Engineer: The target is the Thoeris protein ThsB TIR-like domain-containing protein from Methanobacteriales.

Target sequence: MFQEDEIIYHLFISHNGEGDEEYLTFIQRLIEARNFEWEDHGIPGKNSSEDLRKQIEPAEVVIILAGLYARHHDLIQEQVNIALKLGKPMVLIRPYGMEEVPEELEKISSGVVGWNRVCIVERIQESLEEE

Starting nanobody, numbered sequentially along the chain: EVQLVESGGGTVQPGGSLRLSCEVSGTTLPIFRMGWDRQAPGKQRELVATIFSNGVTLYADSVKGRFAISRDKDKNTVYLEMNNLKPEDTAVYYCDVILGSETVITGRDSWGQGTQVTVSS

In silico complex, binder last:
């Protein structure tokens, strides 16, 4: 029988520290998406460039929370820059409760999605299928 | 191997209260998130309540103000206090957890056998 154990999606979810409500709400949206297995290699609170590179390197998809970018620009921009250097596909999540995202982020992303759990999972899966 | 044991379900009249418990064993890893889902006959499983390691809680709109989630860190146990129960709350309630390590947070489905809650008039 050919079978991987289950498809497990290796993610890096942008973070600024444990306890940010936007980050935790996004985690909850992923949990609500049943039959979607994932591992987040982000470690909230470990923010050195070396720490971030170690977190992003194993990820297959990088998730950028545009609301965090607006509130913690320099830290999230460093995460974006590392993901670009490592050639990671990036999915951009609209700020919670808003429809627009910064143009500079949109241009470098594989796609922009709102807070619908089905759309989030589909966008992650689609970004892995792109060459 | 992580094991989850739910208890505290039962049958109550509308307006009644129940307290569900879930004990997590089989791991030494920190628990990042604990939560409760429910599934009524013929419906999809839905989130009821979540508590994260930092104490942040999230609730489904349908239970907000009536249910309260809490945890006992010493016993790796999560509780769901359910007050002012309604017939619509009738479901099997499942506990689940997300573990954390030094390197990853794992979002895999892991839940117990469930405990039945029946609210009947």
């Amino acid at each position: 029988m050919f079978q991987e154990d289950e498809i497990i999606y290796h993610l890096f979810i942008s973070h600024n520290g444990e306890g940010d409500e936007e980050y935790l709400t996004f985690i909850q949206r992923l949990i609500e998406a049943r039959n979607f297995e994932w591992e987040d290699h982000g470690i909230p609170g470990k923010n050195s460039s070396e720490d971030l590179r170690k977190q992003i390197e194993p990820a297959e998809v990088v998730i950028i929370l545009a609301g965090l970018y607006a509130r913690h620009h320099d830290l999230i921009q460093e995460q974006v820059n590392i993901a670009l250097k490592l050639g990671k596909p990036m999915v951009l999540i609209r700020p919670y409760g808003m429809e627009e995202v910064p143009e500079e982020l949109e241009k470098i992303s594989s796609g922009v999605v709102g807070w619908n759990r089905v759309c989030i999972v589909e966008r992650i899966q689609e970004s892995l299928e792109e060459e | 191997e992580v094991q989850l044991v739910e208890s505290g379900g039962g049958t109550v009249q509308p307006g009644g209260s129940l307290r569900l418990s879930c004990e997590v064993s089989g791991t030494t890893l920190p628990i990042f998130r604990m939560g409760w889902d429910r599934q009524a006959p013929g419906k999809q499983r839905e989130l009821v309540a979540t508590i994260f390691s930092n104490g942040v809680t999230l609730y489904a709109d349908s239970v907000k103000g009536r249910f309260a989630i809490s945890r006992d860190k010493d016993k790796n146990t999560v509780y769901l206090e359910m007050n002012n129960l309604k017939p619509e709350d009738t479901a099997v309630y499942y506990c689940d957890v997300i573990l954390g390590s030094e390197t990853v947070i794992t979002g895999r489905d892991s839940w117990g056998q469930g405990t039945q809650v029946t609210v009947s008039s």

Analyst: Every structure and binding outcome here is a computed prediction, with nothing measured.

Engineer: What does N54I/G107I do to the starting binder?

Analyst: The modelled interface deteriorates, so the start remains the reference. Binder Asn54 in CDR2 grazes target Glu18, Gly19 and Leu24, while Gly107 in CDR3 makes a backbone hydrogen bond with target Trp38. The mutant has no reliable pose. A branched side chain might crowd that backbone pairing, but either mutation could be responsible.

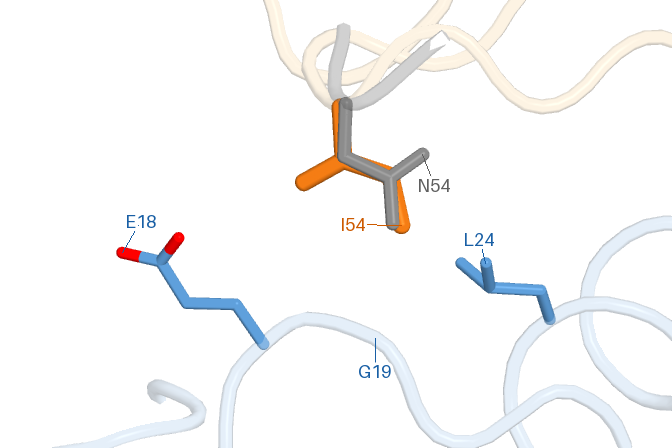
N54I beside target Glu18, Gly19 and Leu24, with the old side chain gray, the new one orange and target residues blue. Only one of the repeated predictions is pictured each time, with dashes for its possible hydrogen bonds; the text goes by what most predictions agree on, which may be fewer bonds.

Engineer: And L58F, in CDR2?

Analyst: It improves the modelled interface and becomes the reference. Leucine lies against target Gln28, whereas phenylalanine also reaches Thr25, probably because its broad ring covers more of that helix. Binder Phe32 gains contact with target Leu24, and Phe52 with Ile27, although binder Arg33 and Leu47 let go of Gln28.

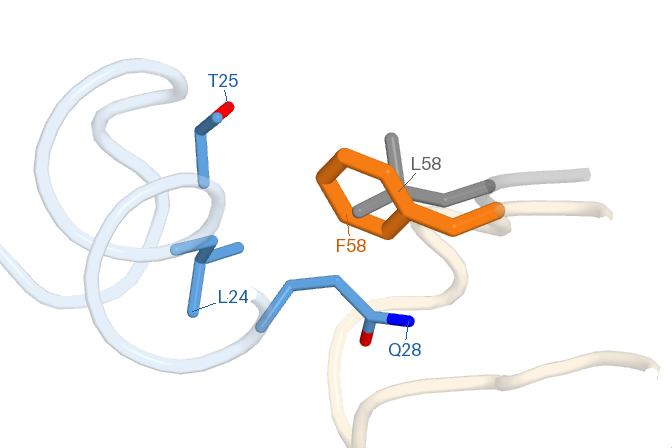
L58F with target Leu24, Thr25 and Gln28.

Engineer: With Phe58 in place, how does N54D/D109G fare?

Analyst: The modelled interface deteriorates sharply. Gly109 in CDR3 cannot keep the aspartate's salt bridge to target Arg34, and binder Arg108 leaves target Ile8. Asp54 skims target Gly19 and Leu24 as the asparagine does, but brings negative charge near an acidic loop. Either change could be costly.

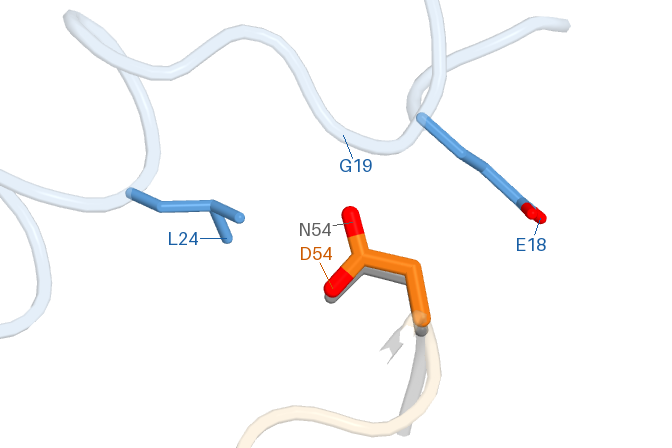
N54D near target Glu18, Gly19 and Leu24.

Engineer: What about F58N/I98V/R108N?

Analyst: The deterioration is large, and no dependable pose emerges. In the reference, Phe58 covers target Thr25 and Gln28, CDR3's Ile98 rests on Ile31, and Arg108 lies against Ile8 while forming a salt bridge with Glu37. All the replacements are smaller, so lost packing is plausible, though their effects can't be separated.

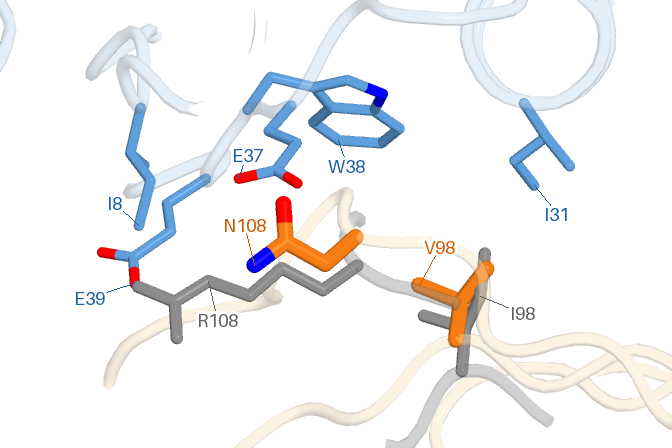
R108N and I98V with target Ile8, Ile31, Glu37, Trp38 and Glu39.

Engineer: What happens with F58V alone?

Analyst: That makes the modelled interface deteriorate markedly. Valine holds no lasting contact where the ring meets target Thr25 and Gln28. Binder Leu47 regains Gln28, but Val104 loses target His41 and Arg108 loses Ile8. Phenylalanine outperforms both leucine and valine, which suggests this position needs reach as well as hydrophobicity.

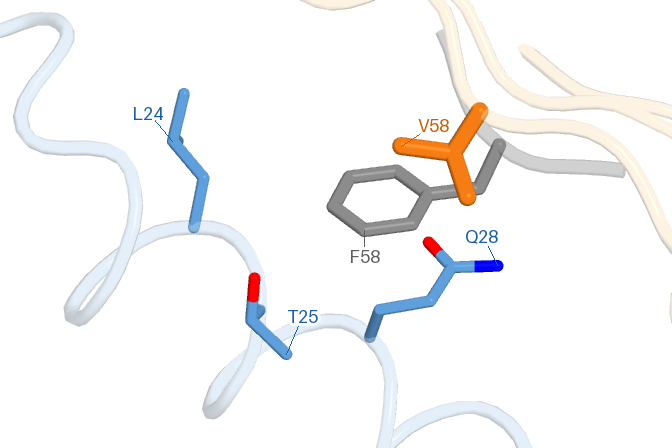
F58V beside target Leu24, Thr25 and Gln28.

Engineer: How does F32Y/V56L/E102K compare?

Analyst: Here the modelled interface deteriorates. In CDR1, Tyr32 gives up phenylalanine's packing on target Leu24 and Ile27, perhaps because a hydroxyl suits that nonpolar patch poorly. Leu56 in CDR2 keeps Leu24 and adds Glu21, while Lys102 in CDR3 loses a faint touch on Ile43. Binder Ile98, Arg108 and Asp109 also part from target Ile31, Ile8 and Arg34 respectively, so the damage is widespread.

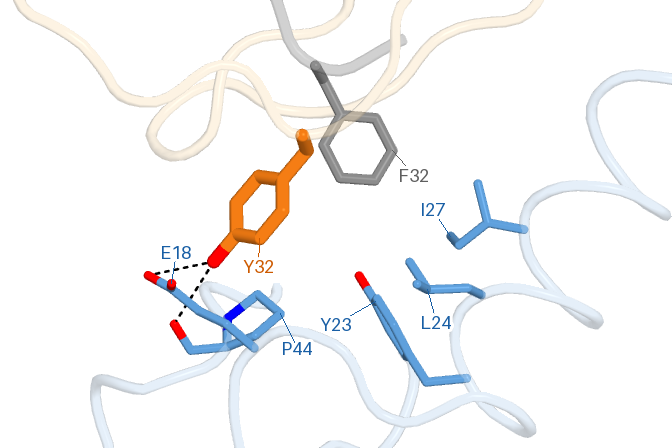
F32Y among target Glu18, Tyr23, Leu24, Ile27 and Pro44.

Engineer: And V104L/T106K, both in CDR3?

Analyst: The modelled interface is essentially unchanged, and the reference stays. Leu104 trades valine's packing on target Glu39 and His41 for a backbone hydrogen bond with Asp40. Thr106 only brushes target Trp38 and Glu39, whereas the long lysine lies against Ile31 and Trp38 and hydrogen-bonds to the backbones of Ala33 and Trp38. Losing the binder's Arg108 contact with Ile8 and Asp109 salt bridge with Arg34 may cancel those gains.

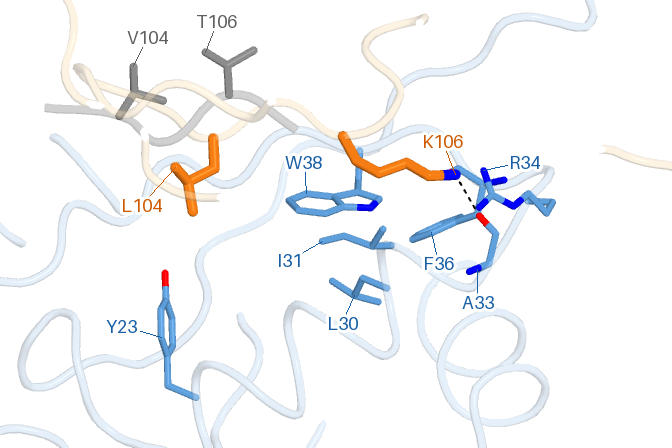
T106K and V104L, with the old binder laid onto the new pose, near target Ile31, Ala33 and Trp38.

Engineer: What comes of F52L/T103S/G107L?

Analyst: A steep deterioration, with no trustworthy pose. The reference's Phe52 in CDR2 sits on target Leu24 and Ile27, which leucine may cover less fully. Thr103 in CDR3 only grazes target Asp40, His41 and Ile43. As with the earlier isoleucine, bulk at binder position 107 might obstruct its pairing with target Trp38.

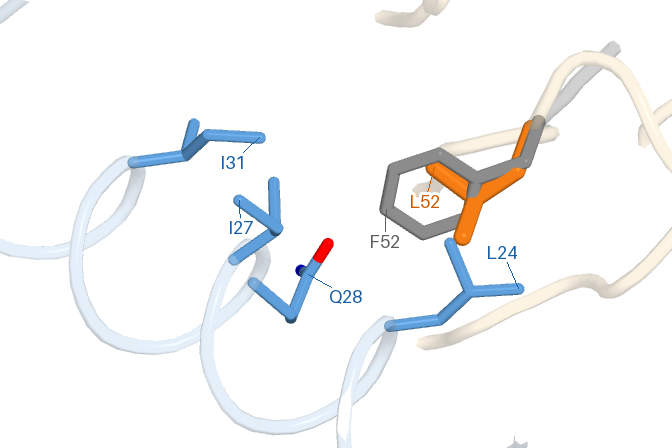
F52L, laid onto the earlier design's pose, with target Leu24, Ile27, Gln28 and Ile31.

Engineer: And F32S/F52S/G107L?

Analyst: The modelled interface deteriorates severely, and the binder's placement is uncertain. Both phenylalanines lie against target Leu24 and Ile27 in the reference, and small polar serines would presumably leave that patch uncovered. Gly107 is replaced again too, so the rings can't take all the blame.

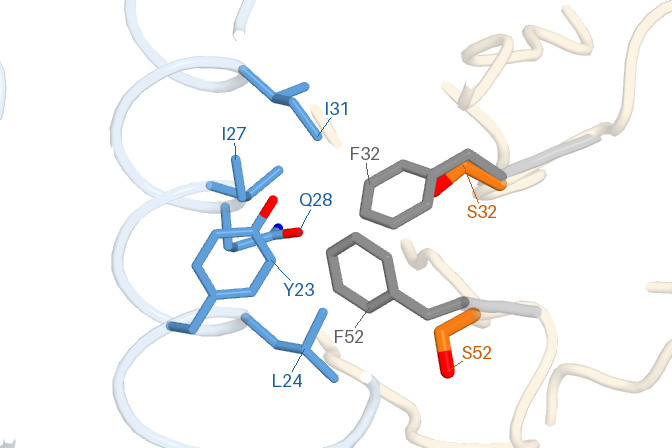
F52S and F32S, laid onto the earlier design's pose, near target Tyr23, Leu24, Ile27, Gln28 and Ile31.

Engineer: What does F52P/N54V give?

Analyst: It brings a large deterioration and no credible pose. Proline removes the ring that meets target Leu24 and Ile27 and could distort CDR2, while valine replaces a polar residue at the edge of target Gly19 and Leu24. Gly107 is intact, which adds to the suspicion that Phe52 matters, without isolating it.

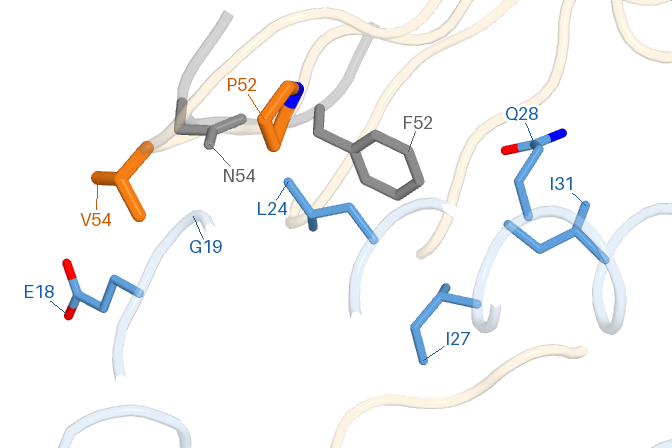
F52P and N54V with target Glu18, Gly19, Leu24, Ile27, Gln28 and Ile31.

Engineer: How about F52L/F58I/R108L?

Analyst: The modelled interface deteriorates greatly, with no settled pose to inspect. Both CDR2 rings on the target helix from Leu24 to Gln28 become smaller aliphatic groups, and Leu108 cannot form a salt bridge with target Glu37. The result fits a preference for aromatic surface on that helix.

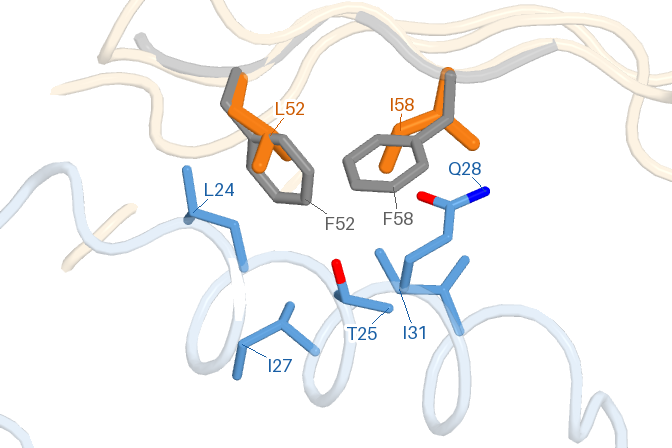
F52L and F58I, laid onto the earlier design's pose, against target Leu24, Thr25, Ile27, Gln28 and Ile31.

Engineer: What is the outcome for S53Y/V104G?

Analyst: The modelled interface improves, and this mutant becomes the reference. Ser53 in CDR2 has no persistent partner, but the longer tyrosine hydrogen-bonds to the backbone of target Gly19. Gly104 drops valine's packing on target Glu39 and His41 and just skims Asp40 through Ile43. Binder Ile105 gains target Trp38, while Phe32 loses Leu24. The new hydrogen bond or a more flexible CDR3 could each contribute.

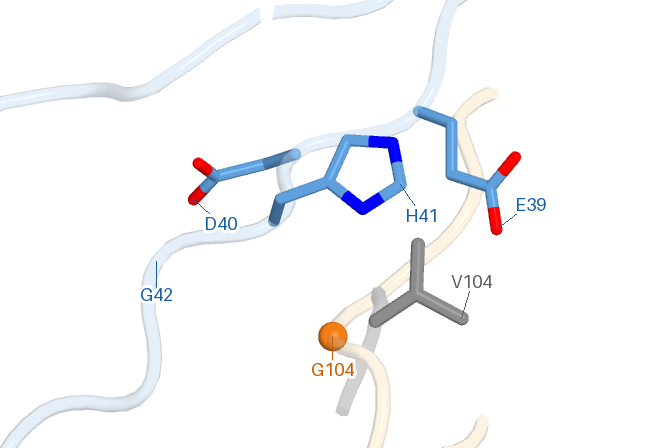
V104G beside target Glu39, Asp40, His41 and Gly42.

Engineer: On that background, what about R33M/G100L/T106S?

Analyst: Improvement follows, so all three mutations pass into the reference. Met33 in CDR1 rests on target Ile31 as arginine does, without a charge beside that nonpolar residue. Position 100 in CDR3 has no regular contact before or after, and Ser106 brushes target Trp38 and Glu39 like threonine. Binder Phe32 picks up target Tyr23, and framework Leu47 picks up Ile31. Better hydrophobic packing is plausible, but no single mutation can be credited.

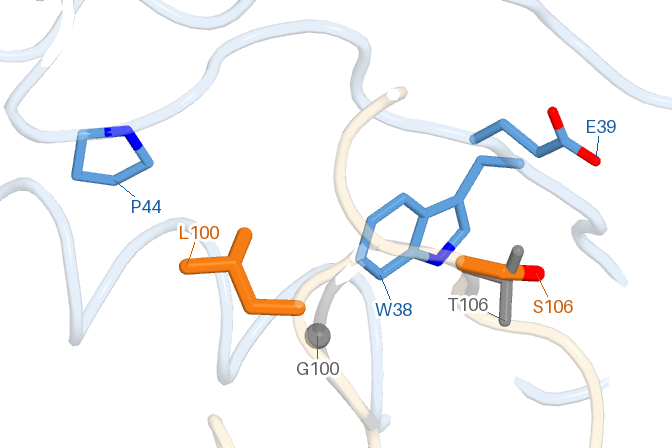
T106S and G100L near target Trp38, Glu39 and Pro44.

Engineer: Where does I98L/R108A land?

Analyst: The modelled interface holds about level, and the reference is kept. Leu98 maintains the contact with target Ile31. Ala108 gives up arginine's salt bridge, by now with target Glu6, so that bridge looks dispensable here. Binder Phe32, Gln44 and Ser106 gain target Leu24, Arg34 and Glu39 respectively. Against that, binder Asp37 loses its salt bridge to Arg34, and Ile105 its packing on Trp38 and Asp40.

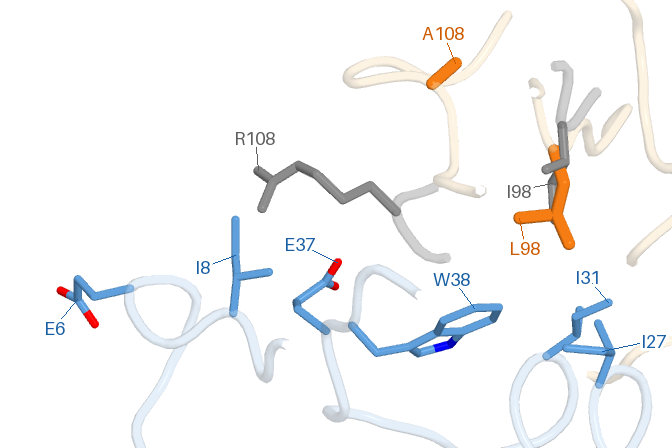
I98L and R108A with target Glu6, Ile8, Ile27, Ile31, Glu37 and Trp38.

Engineer: And N54F/R108L?

Analyst: This pair makes the modelled interface deteriorate. Phe54 lies against target Glu18 and Gly19, where asparagine only skirts the loop, and Leu108 loses the Glu6 salt bridge. Binder Phe52 gains target Ile31 and Ser106 gains Glu39, but framework Asp37 and Leu47 lose Arg34 and Glu32. Since the Ala108 mutant holds level, I suspect the ring beside a polar loop, though leucine could also contribute.

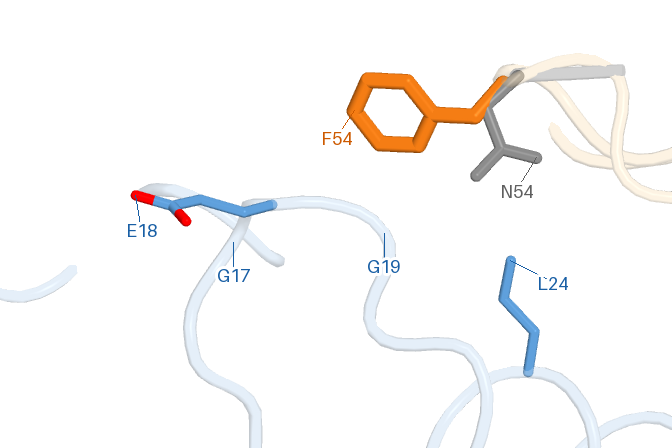
N54F beside target Gly17, Glu18, Gly19 and Leu24.

Engineer: What does N54D/S101E/E102K do?

Analyst: The modelled interface deteriorates substantially, and the contacts hardly explain it. Asp54 still grazes target Gly19 and Leu24. In CDR3, Glu101 loses serine's light touch on target Ile43, Lys102 keeps glutamate's, and Arg108 regains Ile8. Both Asp54 mutants fare poorly, so repulsion from target Glu18 and nearby acids is possible.

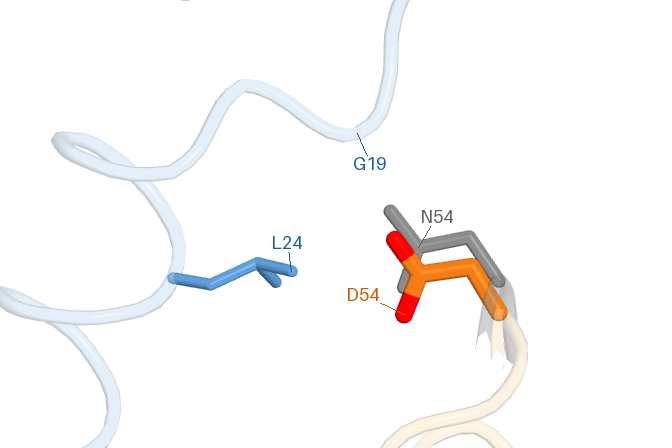
N54D with target Gly19 and Leu24.

Engineer: How does F32W do by itself?

Analyst: It causes the modelled interface to deteriorate. Tryptophan rests on target Tyr23 just as phenylalanine does, and binder Thr103 even gains a hydrogen bond to target Glu39, so the contacts give no clear cause. With the tyrosine mutant in mind, the site may prefer a compact, wholly nonpolar ring.

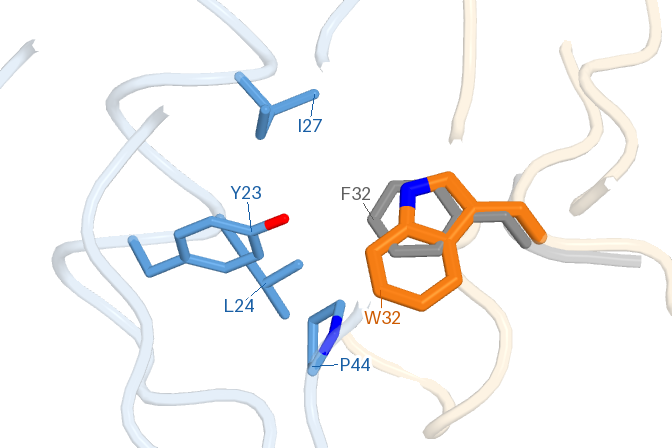
F32W among target Tyr23, Leu24, Ile27 and Pro44.

Engineer: And N54F/T103Y/I105R?

Analyst: The deterioration is large. Phe54 again meets target Glu18 and Gly19, and Tyr103 preserves the backbone hydrogen bond to His41. Arg105 in CDR3 keeps the backbone pairing with target Asp40 and bonds to Gly42's backbone, but loses isoleucine's packing on Trp38 and Asp40. Binder Phe32 gains target Leu24, and Ile98 gains Trp38. A charge may suit the surface by Trp38 poorly, although Phe54 is also suspect.

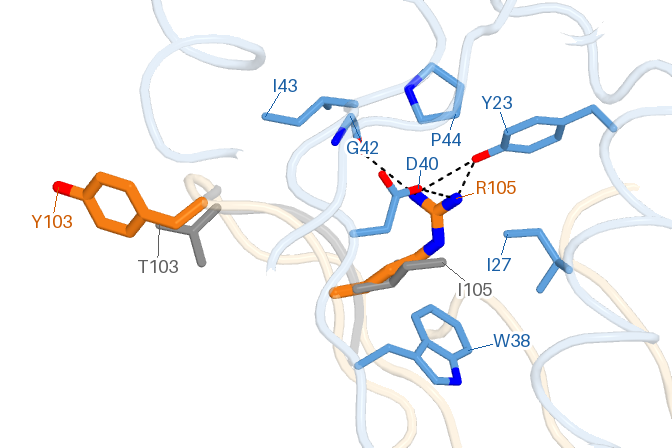
I105R and T103Y near target Tyr23, Ile27, Trp38, Asp40 and Gly42.

Engineer: Which design is best overall?

Analyst: The one carrying R33M/S53Y/L58F/G100L/V104G/T106S. Its modelled interface improves greatly on the start and is predicted with confidence.

Its sequence is: EVQLVESGGGTVQPGGSLRLSCEVSGTTLPIFMMGWDRQAPGKQRELVATIFYNGVTFYADSVKGRFAISRDKDKNTVYLEMNNLKPEDTAVYYCDVILLSETGISGRDSWGQGTQVTVSS

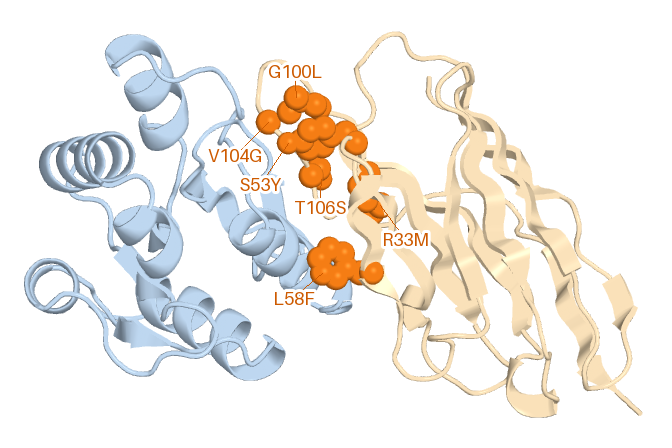
The whole final complex, with the target pale blue, the binder pale orange and side chains that differ from the start as orange spheres.

Engineer: What does this target want from a binder?

Analyst: The predictions favor nonpolar cover over the target helix from Tyr23 to Glu32. Binder Phe58 has the clearest support, with Phe52 beside it and Phe32 on target Tyr23. Aliphatic side chains at binder positions 33, 47, 56 and 98 meet target Ile31 and Leu24. Binder Thr50 hydrogen-bonds to target Gln28, Tyr53 reaches the Gly19 backbone, and Asp37 forms a salt bridge with Arg34.

They also favor CDR3 pairing with the target strand, through the backbones of Gly107 with Trp38 and of hydrophobic Ile105 with Asp40. Binder Arg108 appears negotiable, and Asp109 ends up near the like-charged target Glu37.

The predictions argue against shrinking Phe58 or enlarging Phe32. More tentatively, since these mutations never appear alone, they disfavor replacing binder Asn54, removing the Phe52 ring, adding bulk at Gly107 or placing a charge at position 105.